# A nanobody against a poppy stress-inducible protein

The target is a stress-inducible protein from Papaver: MKGAEAFQEKQYSLAALWYSKALEIAPTDATLLSNRSSCHAYKQKGLEALKDATECISLRPDWPKAHYRAGVALSILKMYGKAADAFLKGLKLDPENKELEDAFRMLMKLD

The starting nanobody, numbered sequentially along its chain, is: QVQLQESGGGLVQPGGSLRLSCAASGTIVGSTAMGWYRQAPGKERELVASIASSGTTEYAESVEGRFTISRDNVKNTLYLQMNSLKPEDTAMYYCRDFNSKSWGQGTQVTVSS

The two are predicted to dock like this:
């Protein structure tokens, strides 16, 4: 998949473009929204990342990855209380999720 | 300015109970995620319990089933009910507002015979 190849090579703008094209064909594909949110997050585009993560949650509210994407986007936006809420929701859904646990602990780490 | 004041610590025998309180000002308890941390002598400060704005709670494995985080939005206060206390729970306990990242000054809990 062209989007995944671009992402693997850290070409996040190109990856986001390919995911956007795929979303024109499959506009309710939560995996594509999650992937595009990640691209935006790597580019520090917090609002764009949050928009995609929020739609991902709307489509799949019980998917821990969707809440992880929202938490990351909210962290970029410096909305730390809301970011913590998102990570905690993901951990409620999947208590053994290492990715979520690491993100939550990093958010809460002492400076 | 967010200000957090912990209270309720003390000396207790193993198996005993304590309830910690965290009075908040400058923020509304329940409007943001909050949590309790502890720091034992010579150890890093660790998160032991958290509560999301939705009321969803999370616990460290070492305290699950023994500690209960809760809040009273009318009193603007966060609580930690600690039951079945063990010597390993001896630490300074801190509440934290996750949005502002503000800390309280802490309250000492000592569990010993």
């Amino acid at each position: 998949m062209k989007g995944a190849e671009a992402f693997q090579e850290k070409q996040y703008s190109l990856a986001a473009l390919w995911y956007s094209k795929a979303l024109e064909i499959a506009p309710t594909d939560a995996t594509l929204l999650s992937n595009r949110s990640s691209c935006h997050a790597y580019k520090q585009k917090g609002l764009e990342a949050l928009k995609d993560a929020t739609e991902c949650i709307s489509l799949r509210p019980d998917w821990p990855k969707a809440h992880y994407r929202a938490g990351v986007a909210l962290s970029i936006l410096k909305m730390y209380g809301k970011a913590a809420d998102a990570f905690l929701k993901g951990l409620k859904l999947d208590p053994e999720n290492k990715e979520l646990e690491d993100a939550f602990r990093m958010l809460m780490k002492l400076d | 300015q967010v200000q957090l004041q912990e209270s309720g610590g003390g000396l207790v025998q193993p198996g005993g109970s304590l309830r910690l309180s965290c009075a908040a000002s400058g923020t509304i308890v329940g409007s943001t995620a909050m949590g309790w941390y502890r720091q034992a002598p010579g150890k890093e400060r660790e998160l032991v319990a958290s509560i999301a704005s939705s009321g969803t709670t999370e616990y460290a494995e070492s305290v699950e089933g023994r500690f209960t985080i809760s809040r009273d939005n009318v009193k603007n206060t966060l609580y930690l009910q600690m039951n079945s206390l063990k010597p390993e729970d001896t630490a300074m306990y801190y509440c934290r507002d996750f949005n502002s990242k503000s800390w309280g000054q802490g309250t000492q809990v000592t569990v010993s015979s």

All structures and changes in binding described here are computed, and none has been checked by experiment.

## CDR3 and the target's C-terminal end

The first variant carries K101R in CDR3, where the lysine lies against target Y80 and hydrogen-bonds to the backbone of target L107. Predicted binding is improved, and this variant becomes the working design. The arginine keeps target Y80 and reaches L110 and D111, with its hydrogen bond now going to the L110 backbone. Its longer side chain and broad, positive guanidinium group probably suit the acidic end of the target chain.

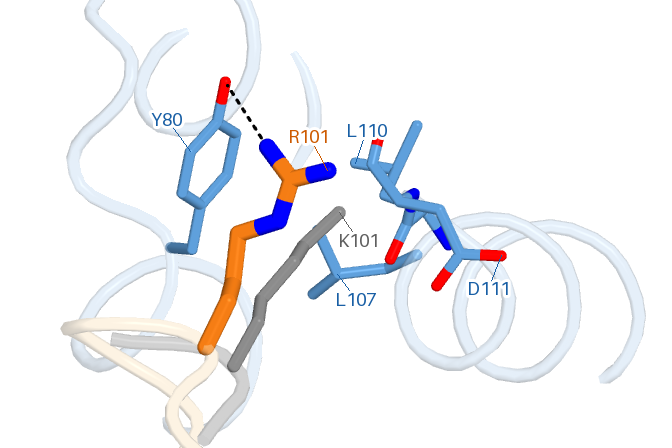
K101R, with the old side chain in gray, the new one in orange, and target Y80, L107, L110 and D111 in blue. Each close-up shows one of several predicted models, with close polar atoms joined by dashes; only those that persist from model to model count as bonds in the text.

F98L replaces a CDR3 phenylalanine that rests on target A84 and M108. The calculation strongly disfavors it. Leucine touches only M108, so in this design the ring's reach to A84 may help seat the loop.

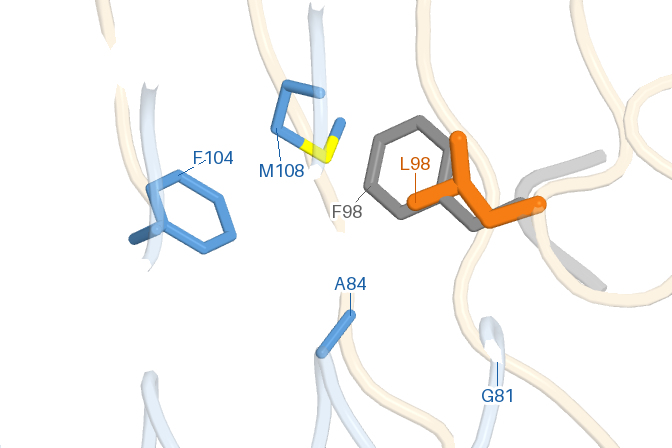
F98L with target G81, A84, F104 and M108.

R101V puts valine in place of the arginine that contacts target Y80, L110 and D111. Predicted binding is reduced. Valine makes no lasting contact, probably because it is too short, and binder R96 loses its salt bridge to target D111. A new salt bridge between binder E58 and target R105 apparently does not compensate.

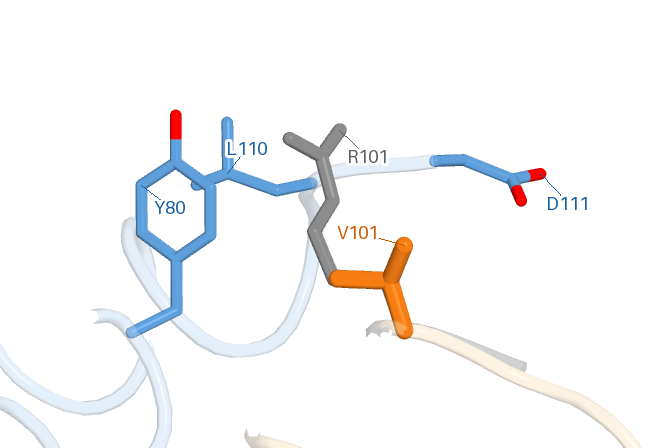
R101V with target Y80, L110 and D111.

## Polar side chains in CDR2 and CDR3

In CDR2, S53F changes a serine that hydrogen-bonds to target D85 through both its backbone and its side chain. The predicted effect is strongly negative. The complex cannot be modelled reliably, so the new contacts are unknown. Phenylalanine has no hydroxyl to offer the aspartate, and its ring may also crowd the site.

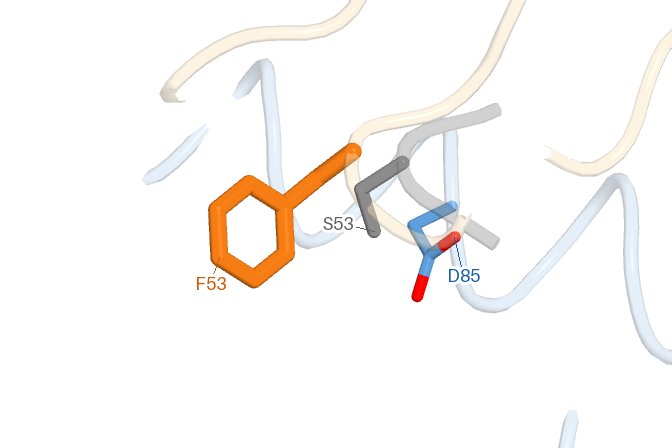
S53F with target D85.

R101Q exchanges the arginine spanning target Y80, L110 and D111 for a neutral amide. This is expected to reduce affinity. Glutamine retains only Y80, and the salt bridge from binder R96 to target D111 disappears. Binder T32 gains contact with target G81, and the backbone of binder A33 bonds to target D85, but the losses at the target's tail seem to weigh more.

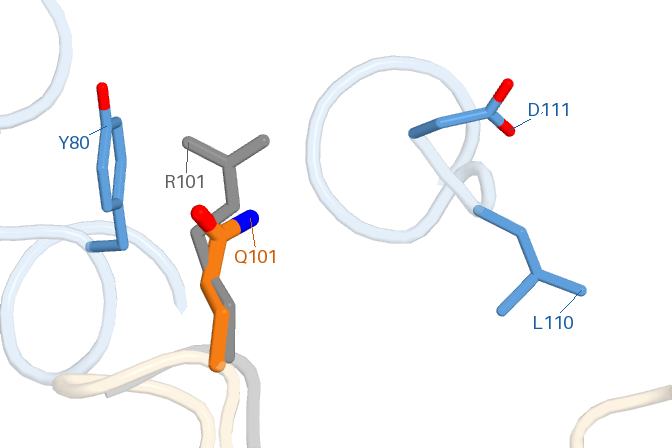
R101Q with target Y80, L110 and D111.

R96F alters another CDR3 arginine, which bonds to the backbone of target M108 and L110 and pairs with D111. Predicted binding is essentially unchanged, and the working design keeps R96. The new ring sits against target M108. Nearby, binder Y37 trades its hydrogen bond to M108 for packing, binder L47 leaves M108, and binder F98 shifts from M108 to target F104 and L107. Nonpolar packing may roughly offset the lost polar bonds.

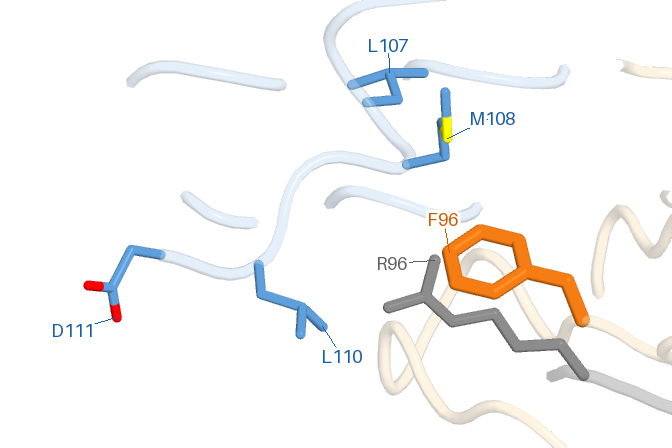
R96F with target L107, M108, L110 and D111.

With R101H, an imidazole ring replaces the arginine that touches target Y80, L110 and D111. The substitution is predicted to be very harmful. Histidine still meets Y80 and L110 but loses D111 and the backbone hydrogen bond. Being shorter and mostly uncharged, it probably cannot reproduce arginine's polar interactions.

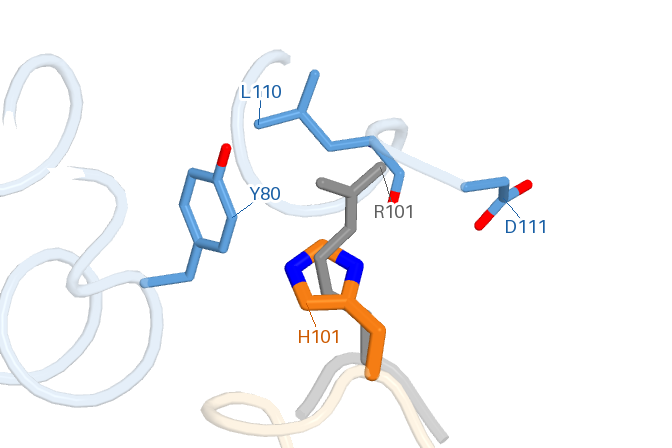
R101H with target Y80, L110 and D111.

## The helix bearing target G81, A84 and D85

T32K changes a CDR1 threonine that only grazes target G81, K82 and D85. Predicted binding is greatly reduced, and no dependable binding geometry emerges. Lysine could in principle pair with D85, but its length, or repulsion from target K82, may get in the way.

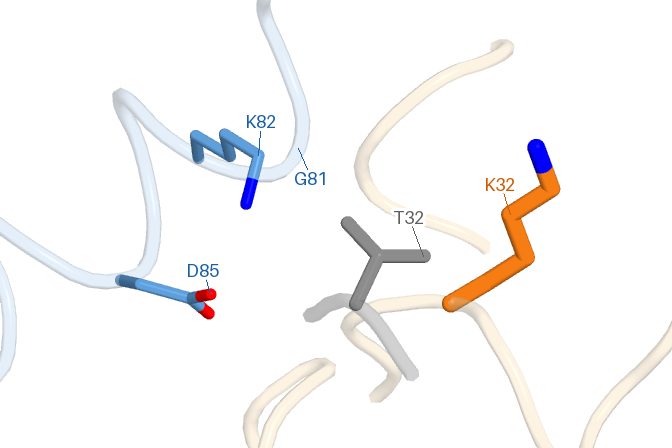
T32K with target G81, K82 and D85.

Next door, A33Q replaces an alanine in faint contact with target G81, A84, D85 and L88. It is heavily disfavored by the calculation, which cannot place the nanobody with confidence. A plausible reason is that glutamine needs more room than this gap against the helix provides.

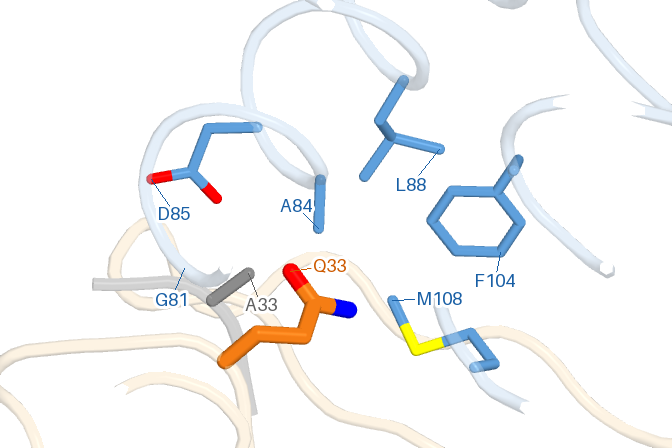
A33Q with target G81, A84, D85, L88, F104 and M108.

S53G removes the side chain of the serine whose hydroxyl and backbone both bond to target D85. A large reduction in affinity is expected. Glycine preserves only the backbone bond. Since both a smaller and a larger replacement fare badly, the hydroxyl itself probably matters, although glycine may also loosen the loop.

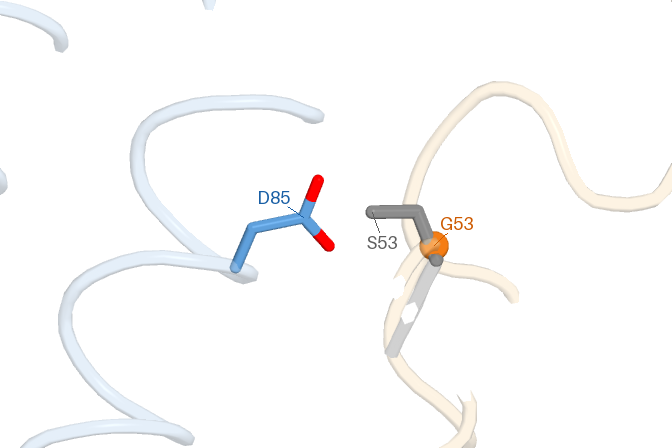
S53G with target D85.

F98R introduces a charge where the phenylalanine lies on target A84 and M108. The predicted effect is sharply negative, and the modelled complex is too uncertain to give contacts. Burying a guanidinium group on this nonpolar patch is likely to be costly.

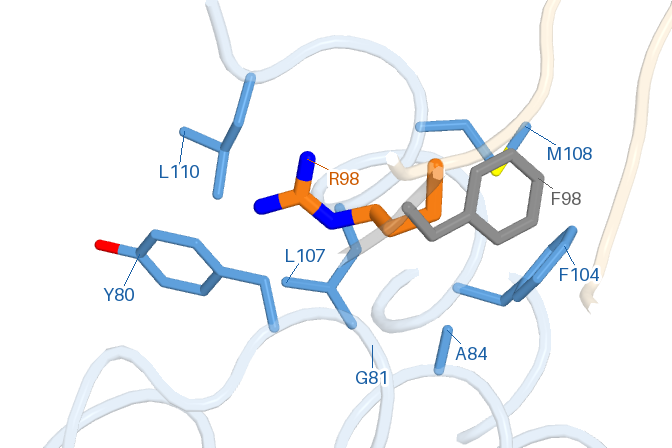
F98R with target Y80, G81, A84, F104, L107, M108 and L110.

## The target's tail and the surface around its L88

R101I places a branched hydrocarbon where arginine meets target Y80, L110 and D111. Predicted binding is much reduced. Isoleucine touches only D111, whose salt bridge with binder R96 is lost. A nonpolar side chain is probably a poor neighbor for that acid.

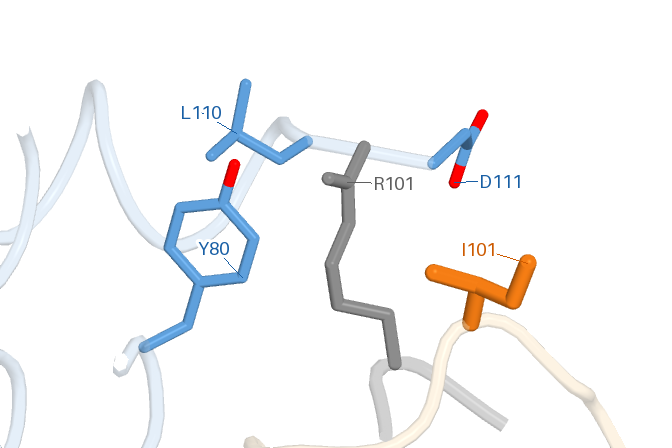
R101I with target Y80, L110 and D111.

A52T enlarges a CDR2 alanine that sits against target L88. It is predicted to be harmless but offers no clear gain, so A52 stays. Threonine touches target D85 as well as L88, the backbone of binder T57 bonds to target K92, and binder F98 gains target L88 and F104. Meanwhile, target M108 loses its hydrogen bond with binder Y37 and its packing with binder L47. These gains and losses appear to cancel.

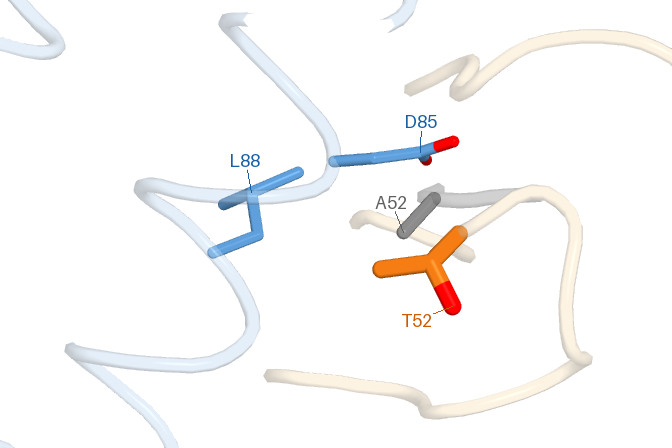
A52T with target D85 and L88.

R101A trims the arginine contacting target Y80, L110 and D111 to a methyl group. The calculation disfavors this variant. Alanine holds no stable contact, presumably for lack of reach. The contacts do not explain why it costs less than histidine or isoleucine, which still touch the target.

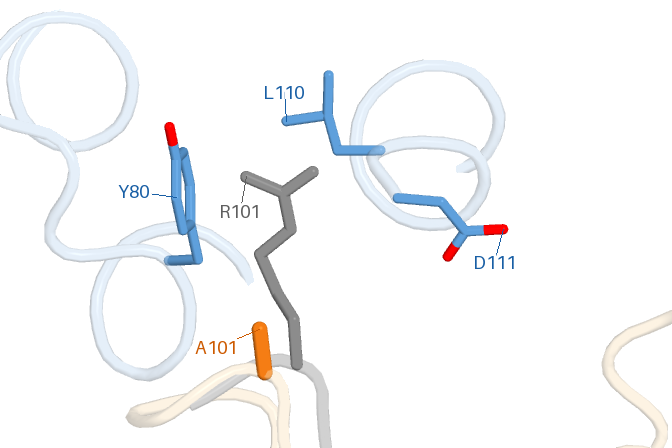
R101A with target Y80, L110 and D111.

A33P puts proline in place of the CDR1 alanine that brushes target G81, A84, D85 and L88. The substitution is expected to enhance affinity, and it joins K101R in the working design. Proline settles against target G81 and D85. Its compact ring may fill a space too tight for glutamine while also stiffening the loop.

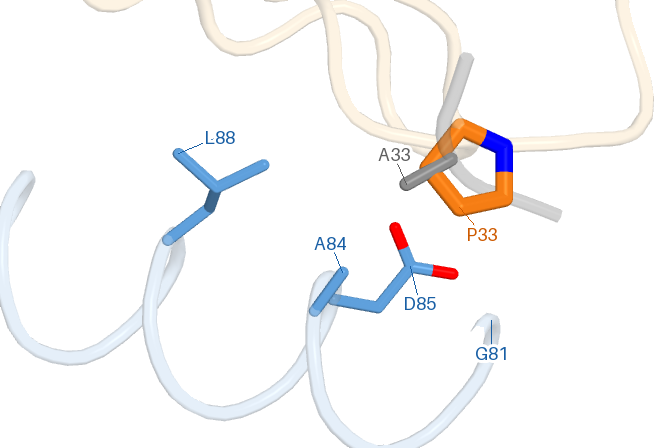
A33P with target G81, A84, D85 and L88.

T56I replaces a CDR2 threonine that leans on target K92. This is predicted to be helpful and is carried forward too. Isoleucine contacts target L88, K89 and K92. Elsewhere, binder S50 now meets target L88, and binder R101 gains a hydrogen bond to target Y80. The larger hydrophobic side chain probably suits the surface formed by the leucine and the hydrocarbon stems of the lysines.

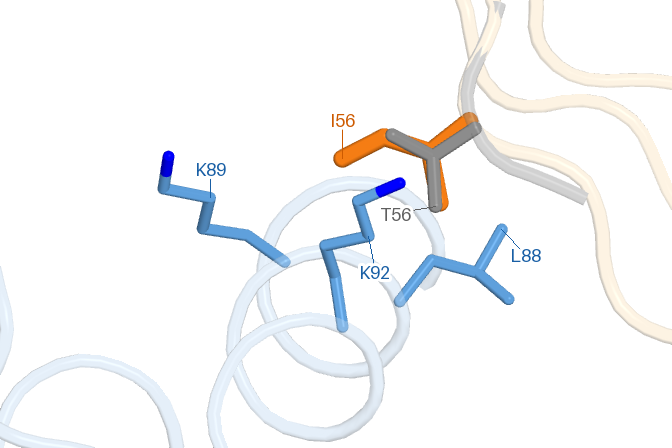
T56I with target L88, K89 and K92.

## The CDR3 loop

R101K restores the starting lysine, now alongside P33 and I56. The arginine it replaces touches target Y80, L110 and D111, hydrogen-bonding to Y80 and to the backbone of the other two. Predicted binding is greatly reduced. Lysine keeps only the packing against Y80. Since both residues are positive, arginine's advantage probably lies in its reach and its ability to donate hydrogen bonds in several directions.

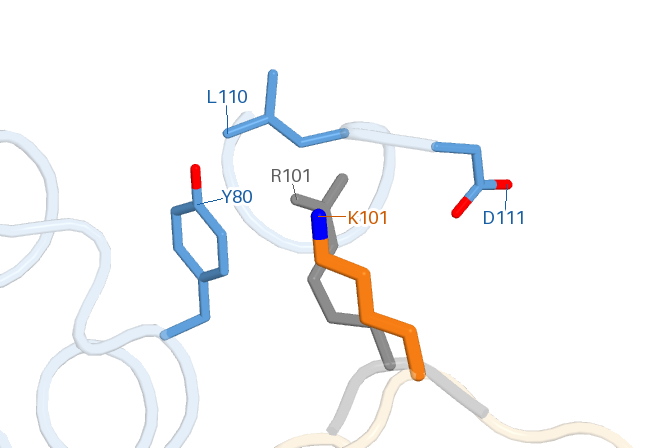
R101K with target Y80, L110 and D111.

N99D turns an asparagine resting on target G81 into an acid. The predicted effect is about neutral, and N99 is retained. Aspartate keeps the contact and adds a hydrogen bond to the G81 backbone. Its similar shape may count for more here than its charge.

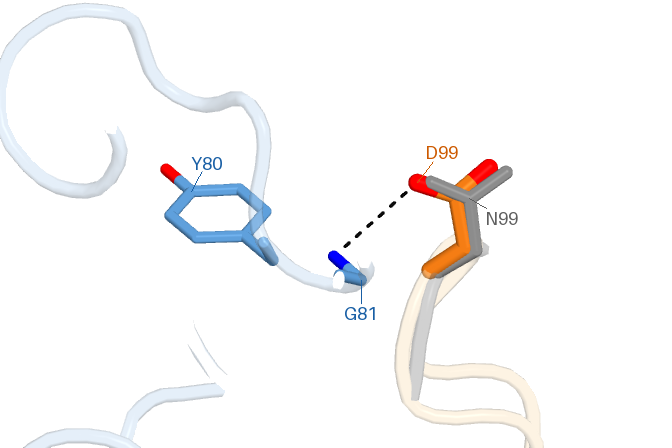
N99D with target Y80 and G81.

F98L is now made in the working design containing P33 and I56, where the phenylalanine still lies on target A84 and M108. Predicted binding is about unchanged, and F98 stays. Leucine again touches only M108, while binder N99 gains a bond to the backbone of target G81 and binder S50 loses target L88. The same substitution was strongly disfavored earlier. Support from P33 and I56 may make the ring less necessary, though no variant separates their roles in this.

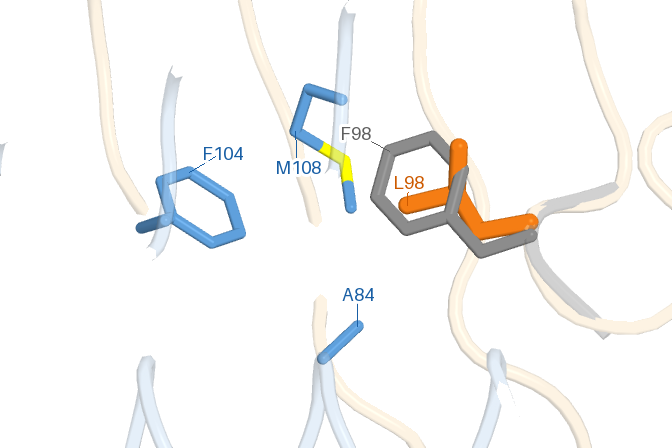
F98L with target A84, F104 and M108.

## The whole interface

The best design combines A33P+T56I+K101R. Its predicted binding is greatly improved over the start, and its interface is modelled with confidence.

Its sequence is: QVQLQESGGGLVQPGGSLRLSCAASGTIVGSTPMGWYRQAPGKERELVASIASSGITEYAESVEGRFTISRDNVKNTLYLQMNSLKPEDTAMYYCRDFNSRSWGQGTQVTVSS

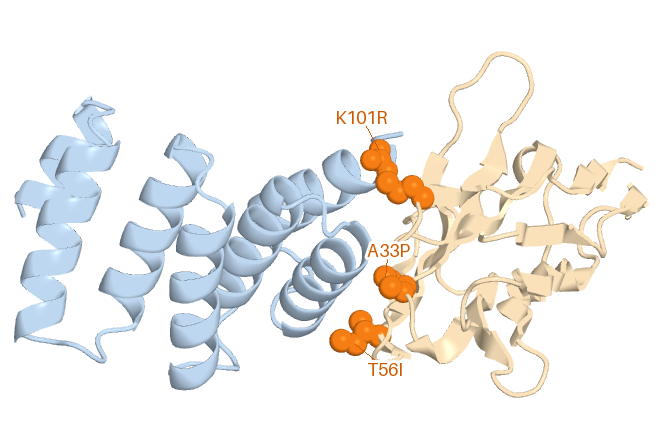
The final complex, with the target in pale blue, the binder in pale orange, and the side chains that differ from the start as orange spheres.

The predictions favor a binder with polar anchors on either side of a nonpolar patch. Binder position 101 does best with arginine, which bonds to target Y80 and the backbone of L110 and D111. Position 53 favors serine, whose hydroxyl bonds to target D85. Between them, binder F98 and framework L47 cover target A84, F104 and M108, while binder Y37 and R96 bond to the M108 backbone. Along the target helix, the calculation prefers a compact proline at binder position 33 and a hydrophobic isoleucine at 56.

Binder positions 52, 96 and 99 each tolerate the one alternative tried, without predicted gain, and leucine at 98 is tolerated only in the later design. The predictions argue against replacing binder R101, even with lysine, against removing the hydroxyl at 53, and against putting lysine at 32, glutamine at 33 or arginine at 98, where long polar side chains seem to fit poorly.